Client: The target is a bacterial DUF1330 domain-containing protein, possibly just one domain of it: MKAYWIALYKRIDSQENLKNYGAKVTGIIKSYGGKPLVRGGKFETLEGETYPRTVIWEFPNYEQAMKCHDSKEYQDGWAIARDTTERNLQIVEGFSTE

The starting binder is a nanobody: EVQLVESGGGLVQPGGSLRLSCTASGMDEGADAMGWYRQAPGNQRELAATISRYGYTYYADSVKGRFTISRDKNTVYLQMNSLKPEDTAVYYCHLFYNGDEDDFGAYWGQGTQVTVSS

The two are predicted to dock like this:
């Protein structure tokens, strides 16, 4: 079953740090089979707390998404933006519709 | 280069009103969200109010009913009524947009002091 890496960015203090993080980790995420479904884009917060930037990656399975997140190379990349960014990051398993 | 110019802060008595404004310049495209965060001494910067490109608003519980945010293109206004000493803070204009993939912007004003004191 596919798994979904869902990042909801609440506060971005430094757009430069977050862009440098993205540049560092995009290839890493793809090497674990990640495919981008949402990377920002038009949005509207209709109810509840607002998150101005949403990023969603699809992975081949839950284990690959977790391995990517827990990898040293990914965590080194996240460290670039960690202290200037507030986000929720969740990995959730999908279901088959076919 | 995107620049945010803030105005309207100052000193006011409890129960008074102030109107903040912020104009963005140097943008090729409209902002997806504009608004204000505020920071009191010793605290983290917290969201006070935002307004989306299409006029949807969000208010922190601490200001709901007293503050009104509005937007005219790249200018955002915050009407602050029934001000309390707890509203004393530096108010930072904030602007955010999402472009394609890694093309996004998160911009901050210099801050304007609001002081509510007898």
């Amino acid at each position: 079953m596919k798994a979904y890496w869902i990042a909801l960015y609440k506060r971005i203090d430094s757009q430069e740090n977050l862009k440098n993080y993205g540049a560092k980790v995009t290839g890493i995420i793809k090497s674990y089979g990640g495919k981008p479904l949402v990377r920002g884009g038009k949005f509207e917060t209709l109810e509840g707390e607002t998150y101005p930037r949403t990023v969603i990656w699809e992975f081949p399975n839950y284990e690959q998404a977790m391995k990517c997140h827990d990898s040293k190379e990914y965590q080194d990349g996240w460290a670039i933006a960690r202290d200037t960014t507030e986000r929720n990051l969740q990995i959730v398993e999908g279901f088959s519709t076919e | 280069e995107v620049q945010l110019v803030e105005s309207g802060g100052g000193l006011v008595q409890p129960g008074g009103s102030l109107r903040l404004s912020c104009t963005a310049s140097g943008m090729d495209e409209g902002a997806d969200a504009m608004g204000w965060y505020r920071q009191a001494p010793g605290n983290q910067r917290e969201l006070a109010a935002t307004i989306s490109r299409y006029g949807y608003t969000y208010y922190a519980d601490s200001v709901k009913g007293r503050f009104t945010i509005s937007r005219d293109k790249n200018t955002v206004y915050l009407q602050m009524n029934s001000l309390k000493p707890e509203d004393t803070a530096v108010y930072y204009c904030h602007l955010f947009y999402n472009g394609d993939e890694d093309d996004f912007g998160a911009y901050w004003g210099q801050g304007t002091q609001v002081t509510v004191s007898s």

Where do they meet?

Consultant: The site spans the target's K10 to K19, on a strand, loop and helix, and much of R39 to R53, largely loop. The binder's CDR2 lies along K42 to E49, while CDR3 reaches I12, the helix, R39 and R53. Numbering is sequential along each chain, with no antibody scheme. All structures and outcomes here are predictions, with no affinity measurements behind them. Each mutant is compared with the parent, the best design up to that point.

Client: What happens with S52T and F104L?

Consultant: The pair is predicted to diminish binding sharply, leaving no reliable pose. In the parent, S52 in CDR2 hydrogen-bonds to the target's E44, and F104 in CDR3 rests against Q15, L18, K19 and R53. Threonine adds a branch and leucine removes a ring; either could be responsible.

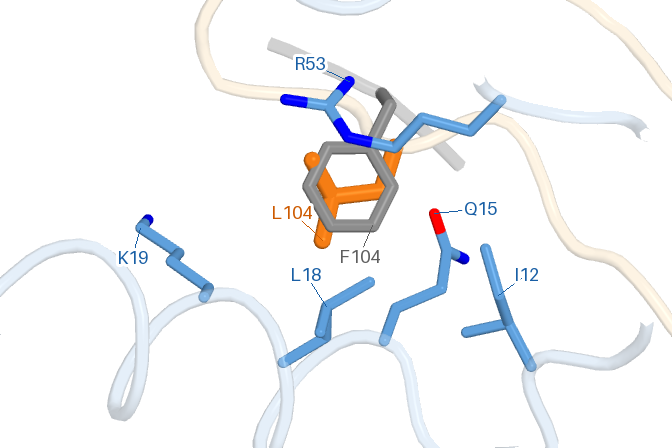
F104L is shown with target residues I12, Q15, L18, K19 and R53, with the old side chain gray, the new one orange and the target's residues blue. Dashes in these pictures mark polar contacts in a single prediction; some don't hold up in repeat predictions, and the text doesn't count them.

Client: What about Y56H in CDR2?

Consultant: It scores level with the parent. Tyrosine lies against the target's E44 and L46. Histidine gives up L46 but hydrogen-bonds to E44, which the binder's Y54 now also touches. That looks like an even trade, and the parent stays.

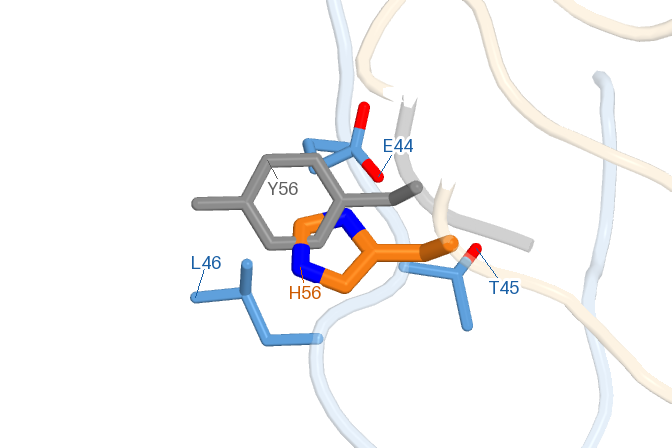
Y56H is shown near the target's E44, T45 and L46.

Client: And Y56S with E101N?

Consultant: Predicted binding is essentially unchanged. Serine also swaps the tyrosine's packing for a hydrogen bond to the target's E44. In CDR3, E101's backbone bond to target R53 disappears, and asparagine finds no lasting partner. With nearby contacts shifting too, neither original side chain seems essential.

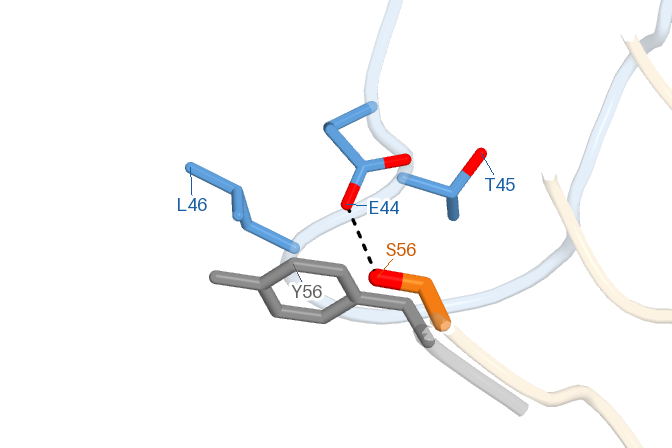
Y56S appears beside target residues E44, T45 and L46.

Client: How does A106E fare?

Consultant: It is computed to be highly unfavorable, and no dependable complex emerges. This CDR3 alanine sits against the target's I12 while its backbone hydrogen-bonds to Q15. A long, charged side chain probably fits poorly so close to a hydrophobic residue.

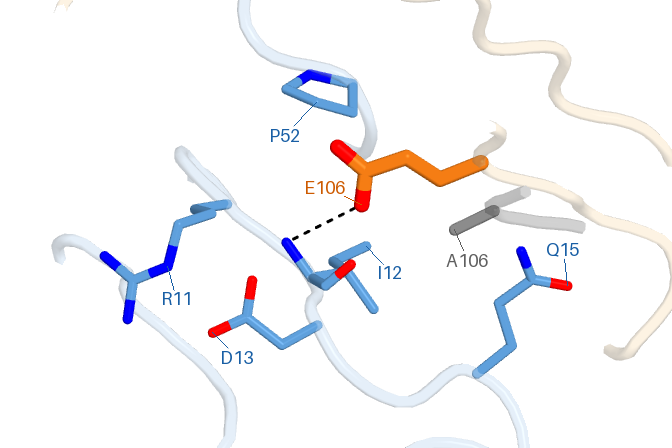
A106E is drawn with the target's R11, I12, D13, Q15 and P52.

Client: What do A33L and Y56H do together?

Consultant: They are predicted to boost binding, and this mutant becomes the parent. A33 in CDR1 has no consistent contact, whereas leucine reaches the target's T50 and P52. H56 again bonds to E44. Since Y56H alone is neutral, the gain probably comes from leucine filling space that alanine leaves open.

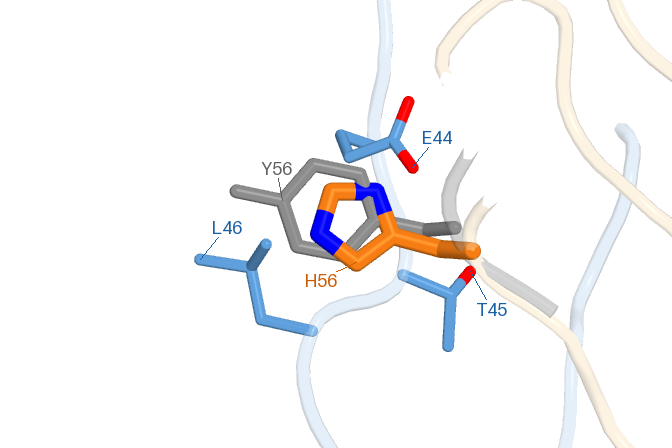
Y56H is pictured with E44, T45 and L46 of the target.

Client: What about F104V?

Consultant: That scores below the parent. Valine still touches the target's Q15, L18 and R53, but loses both the packing and the backbone hydrogen bond with K19. The binder's framework residues Y37 and W108 also lose bonds to the target backbone, and a new salt bridge from D103 to K19 does not make up for it. Valine seems too small to span the ring's surface.

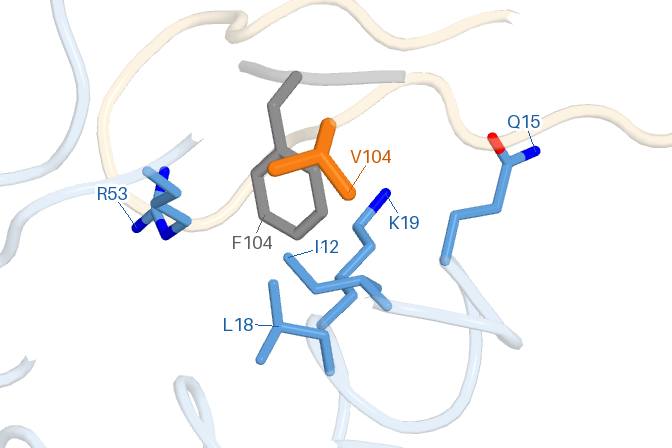
F104V is shown among target residues I12, Q15, L18, K19 and R53.

Client: And A106V?

Consultant: It is computed to be neutral, so alanine stays. Valine keeps the contact with target I12 and the backbone bond to Q15, and adds packing on Q15. Elsewhere, the binder's D103 gains a salt bridge while N98 loses hydrogen bonds. A small hydrophobic side chain apparently fits where glutamate does not.

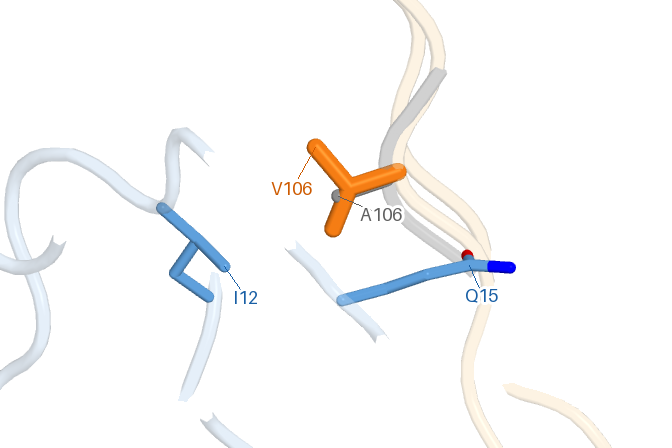
A106V appears with the target's I12 and Q15.

Client: What comes of R53L and D102G in the binder?

Consultant: The mutant scores above the parent, and both edits carry forward. The binder's position 53, in CDR2, makes no sustained contact as either residue. In CDR3, D102 gives up salt bridges to the target's R39 and R53, and glycine bonds to that R53 through its backbone. Binder residues Y54, D103 and Y107 gain polar contacts with K42, K19 and Q15, respectively. Glycine may let the loop settle better, though the edits' effects cannot be separated.

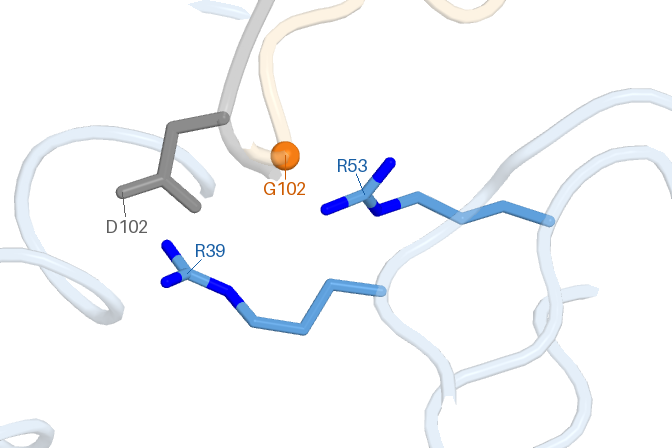
D102G is drawn beside the target's R39 and R53.

Client: How about D103S with F104S?

Consultant: Predicted binding falls steeply, and the model cannot place the binder with confidence. The parent's D103 pairs with the target's K19, and F104 covers I12, Q15, L18, K19 and R53. Serines offer neither the charge nor the broad nonpolar face. The result fits the earlier losses on shrinking F104, though D103S may contribute.

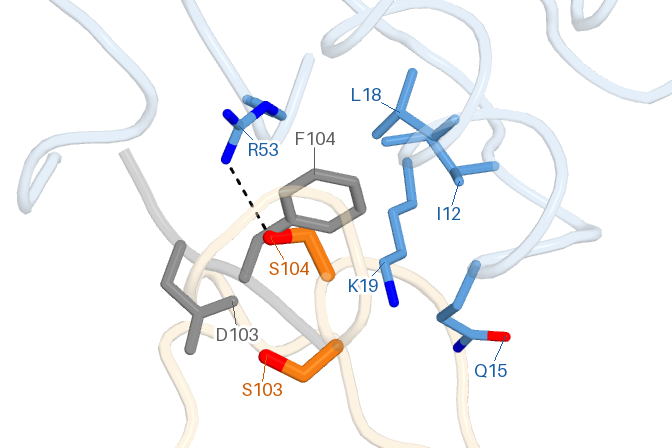
F104S and D103S are shown with target residues I12, Q15, L18, K19 and R53.

Client: What about L33V and Y107V?

Consultant: Together they are computed to be unfavorable. V33 retains leucine's contact with the target's T50 and adds F43. In CDR3, Y107 packs against and hydrogen-bonds to Q15, whereas valine falls out of contact. The binder's Y54 also lets go of K42 and E44. Shorter side chains may loosen the fit, but neither edit can be singled out.

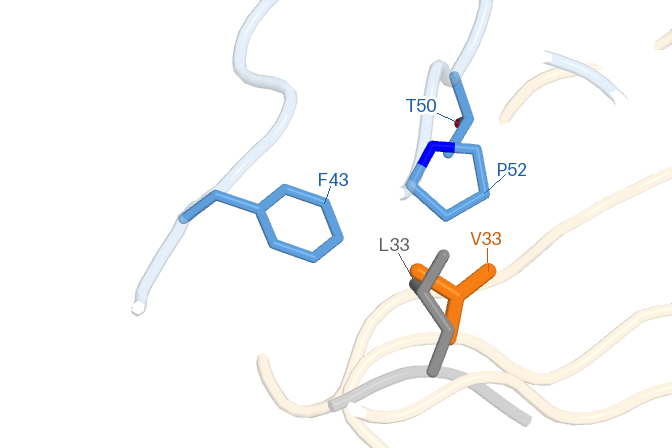
L33V is pictured near the target's F43, T50 and P52.

Client: And Y58D in CDR2?

Consultant: It is predicted to boost binding and gives the new parent. Tyrosine leans on the target's G48 and E49. Aspartate instead sits against target T50, hydrogen-bonding to both its side chain and its backbone. A short acceptor seems well matched to those donors, enough to outweigh the hydrogen bonds lost by the binder's Y54 and Y107.

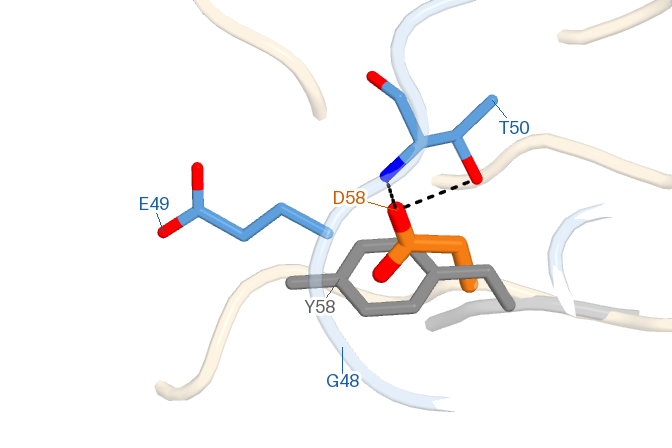
Y58D is shown with target residues G48, E49 and T50.

Client: What do Y54R and F96Y do?

Consultant: They score below the parent. In CDR2, position 54 moves from the target's K42 to E44, perhaps because arginine is repelled by the lysine. In CDR3, Y96 keeps phenylalanine's contacts with target I12, P52 and R53. Burying its hydroxyl could be costly, but the contacts do not settle the cause.

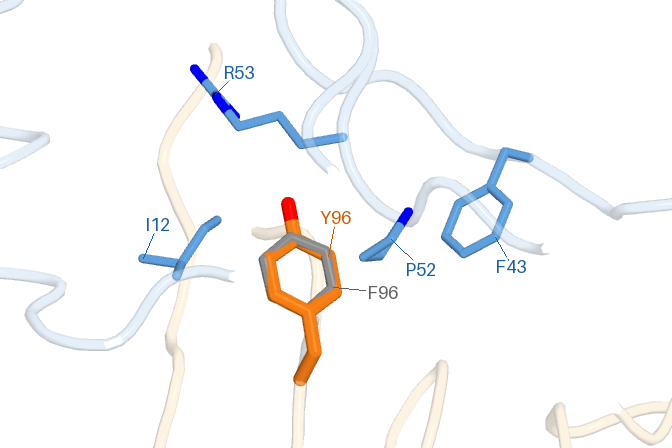
F96Y appears among the target's I12, F43, P52 and R53.

Client: What about Y107F?

Consultant: No real change in binding is predicted, and tyrosine stays. Either ring lies against the target's Q15, and the binder's H56 picks up a bond to the G48 backbone. The hydroxyl seems dispensable in this parent.

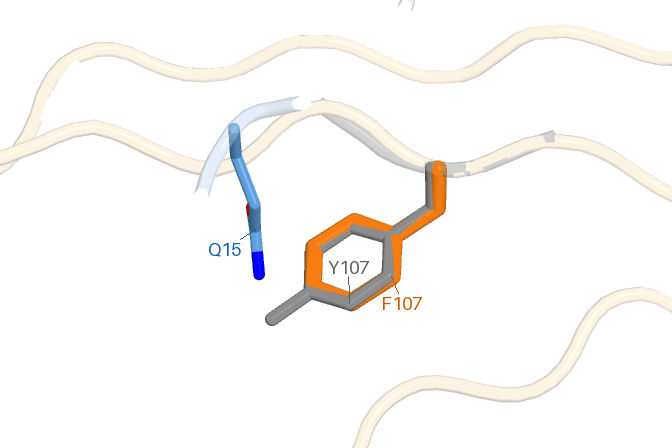
Y107F is drawn next to the target's Q15.

Client: And G102D with A106V?

Consultant: This combination is predicted to diminish binding. Aspartate replaces glycine's backbone bond with salt bridges to the target's R39 and R53, and V106 keeps its hold on I12 and Q15. However, binder residues F104, Y107 and W108 lose packing on I12, Q15 and R11, respectively. A106V is neutral in an earlier parent, which casts suspicion on G102D: salt bridges may not repay a disturbed loop.

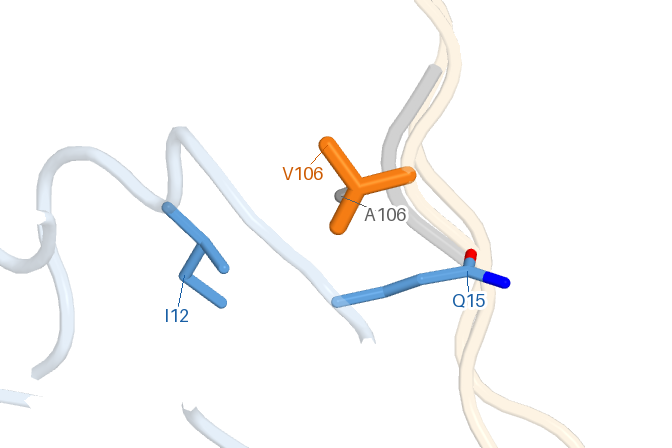
A106V is pictured against target residues I12 and Q15.

Client: How do S52R and G102E fare?

Consultant: They score far below the parent, with no trustworthy binding pose. The parent's S52 bonds to the target's E44, and the G102 backbone to target R53. Both replacements look complementary in charge, but one or both may be too bulky for the space.

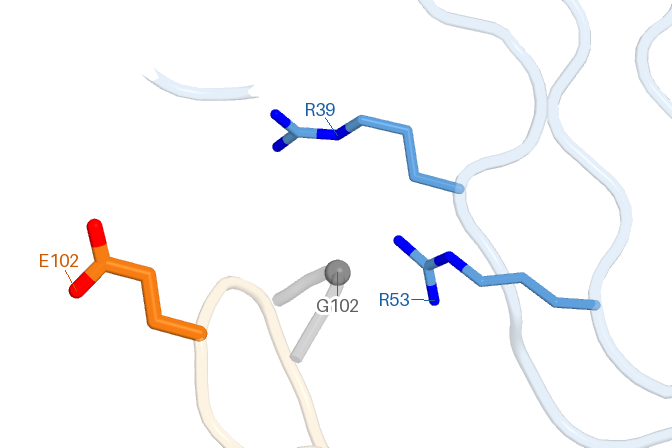
G102E, laid onto the earlier design's pose, is shown with the target's R39 and R53.

Client: What about the binder's T50I?

Consultant: It scores about even with the parent and is not kept. This CDR2 threonine only grazes the target's own T50. Isoleucine makes fuller contact there, and the binder's L33 reaches F43, but the added packing brings no predicted gain.

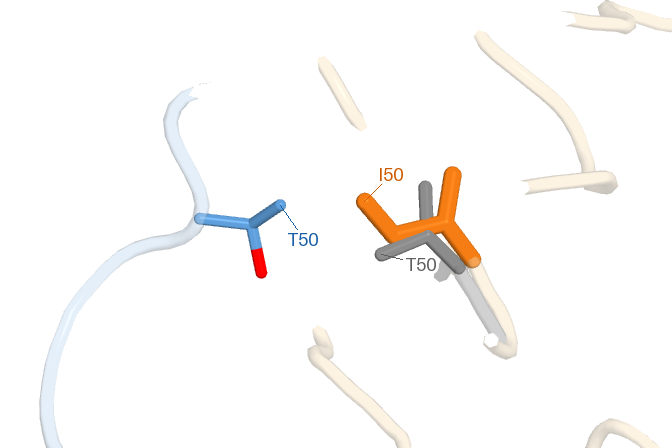
The binder's T50I appears beside the target's T50.

Client: And Y54S with N98D?

Consultant: The pair is computed to be strongly unfavorable. Serine trades packing on the target's K42 for a hydrogen bond to E44. N98, in CDR3, nestles against G40 and G41 and bonds to target R53 and the backbones of G41 and P52. Aspartate forms a salt bridge with that arginine but loses the P52 bond, plausibly because it lacks the amide's donor group. Either edit could account for the drop.

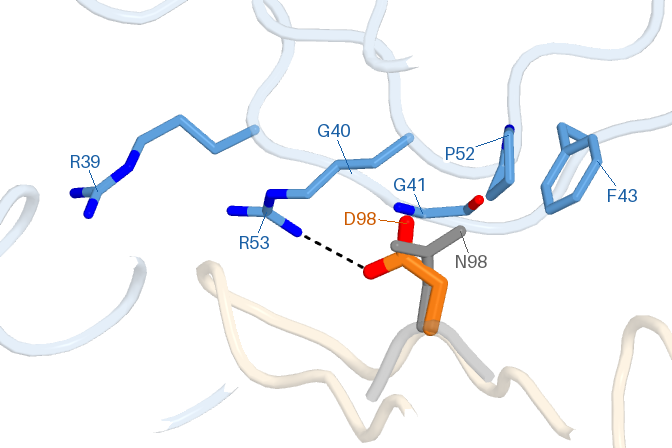
N98D is drawn with target residues R39, G40, G41, F43, P52 and R53.

Client: What does F96I do?

Consultant: It is predicted to diminish binding greatly. Phenylalanine spans the target's I12, P52 and R53, while isoleucine reaches only P52. The binder's N98, F104 and W108 lose contacts too. The ring apparently ties the two stretches of the site together and supports its neighbors, which hydrophobicity alone cannot do.

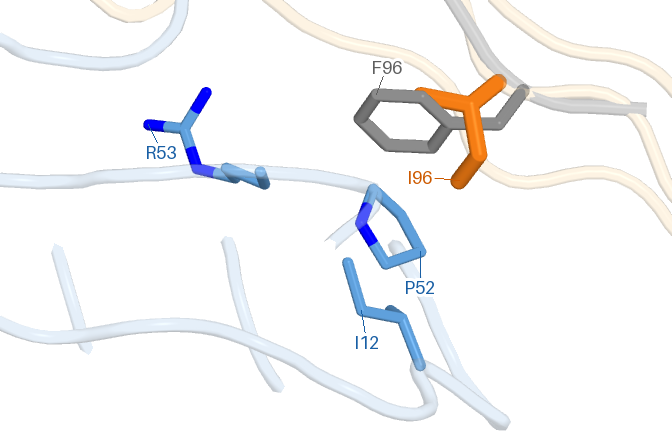
F96I is shown with the target's I12, P52 and R53.

Client: What about D32T and G102A?

Consultant: That mutant scores far below the parent. In CDR1, threonine touches the target's F43 just as aspartate does. A102 loses glycine's backbone bond and only brushes target R53, while the binder's N98 loses its bond to that arginine and F96 slips off I12. Even a methyl group may distort this loop, though D32T could share the blame.

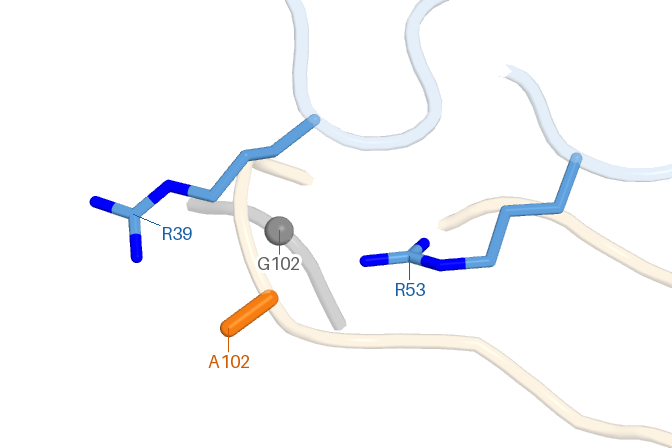
G102A is pictured near target residues R39 and R53.

Client: Which design comes out best overall?

Consultant: The one carrying A33L, R53L, Y56H, Y58D and D102G. It scores far above the start, with a confidently predicted interface: EVQLVESGGGLVQPGGSLRLSCTASGMDEGADLMGWYRQAPGNQRELAATISLYGHTDYADSVKGRFTISRDKNTVYLQMNSLKPEDTAVYYCHLFYNGDEGDFGAYWGQGTQVTVSS

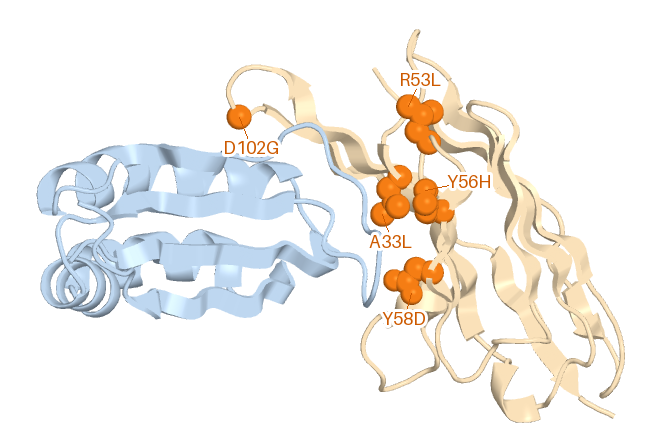
The whole final complex is shown with the target pale blue, the binder pale orange and the side chains that differ from the start as orange spheres.

Client: So what does this target want from a binder?

Consultant: The predictions favor phenylalanine at binder positions 96 and 104, covering the target's I12, P52, R53 and helix. Around those rings, they favor a small nonpolar residue at 106, leucine at 33, and aspartate at 58 to hydrogen-bond with target T50. Position 56 accepts tyrosine, histidine or serine, and 107 takes either tyrosine or phenylalanine.

With less certainty, since the evidence comes from paired edits, they favor glycine at 102, asparagine at 98, serine at 52, tyrosine at 54 and aspartate at 103, opposite the target's K19.

They argue against shrinking either phenylalanine, putting glutamate at 106, or choosing a residue simply to complement a target charge. Shape and hydrogen bonds to or from the backbone appear to matter more here than extra salt bridges.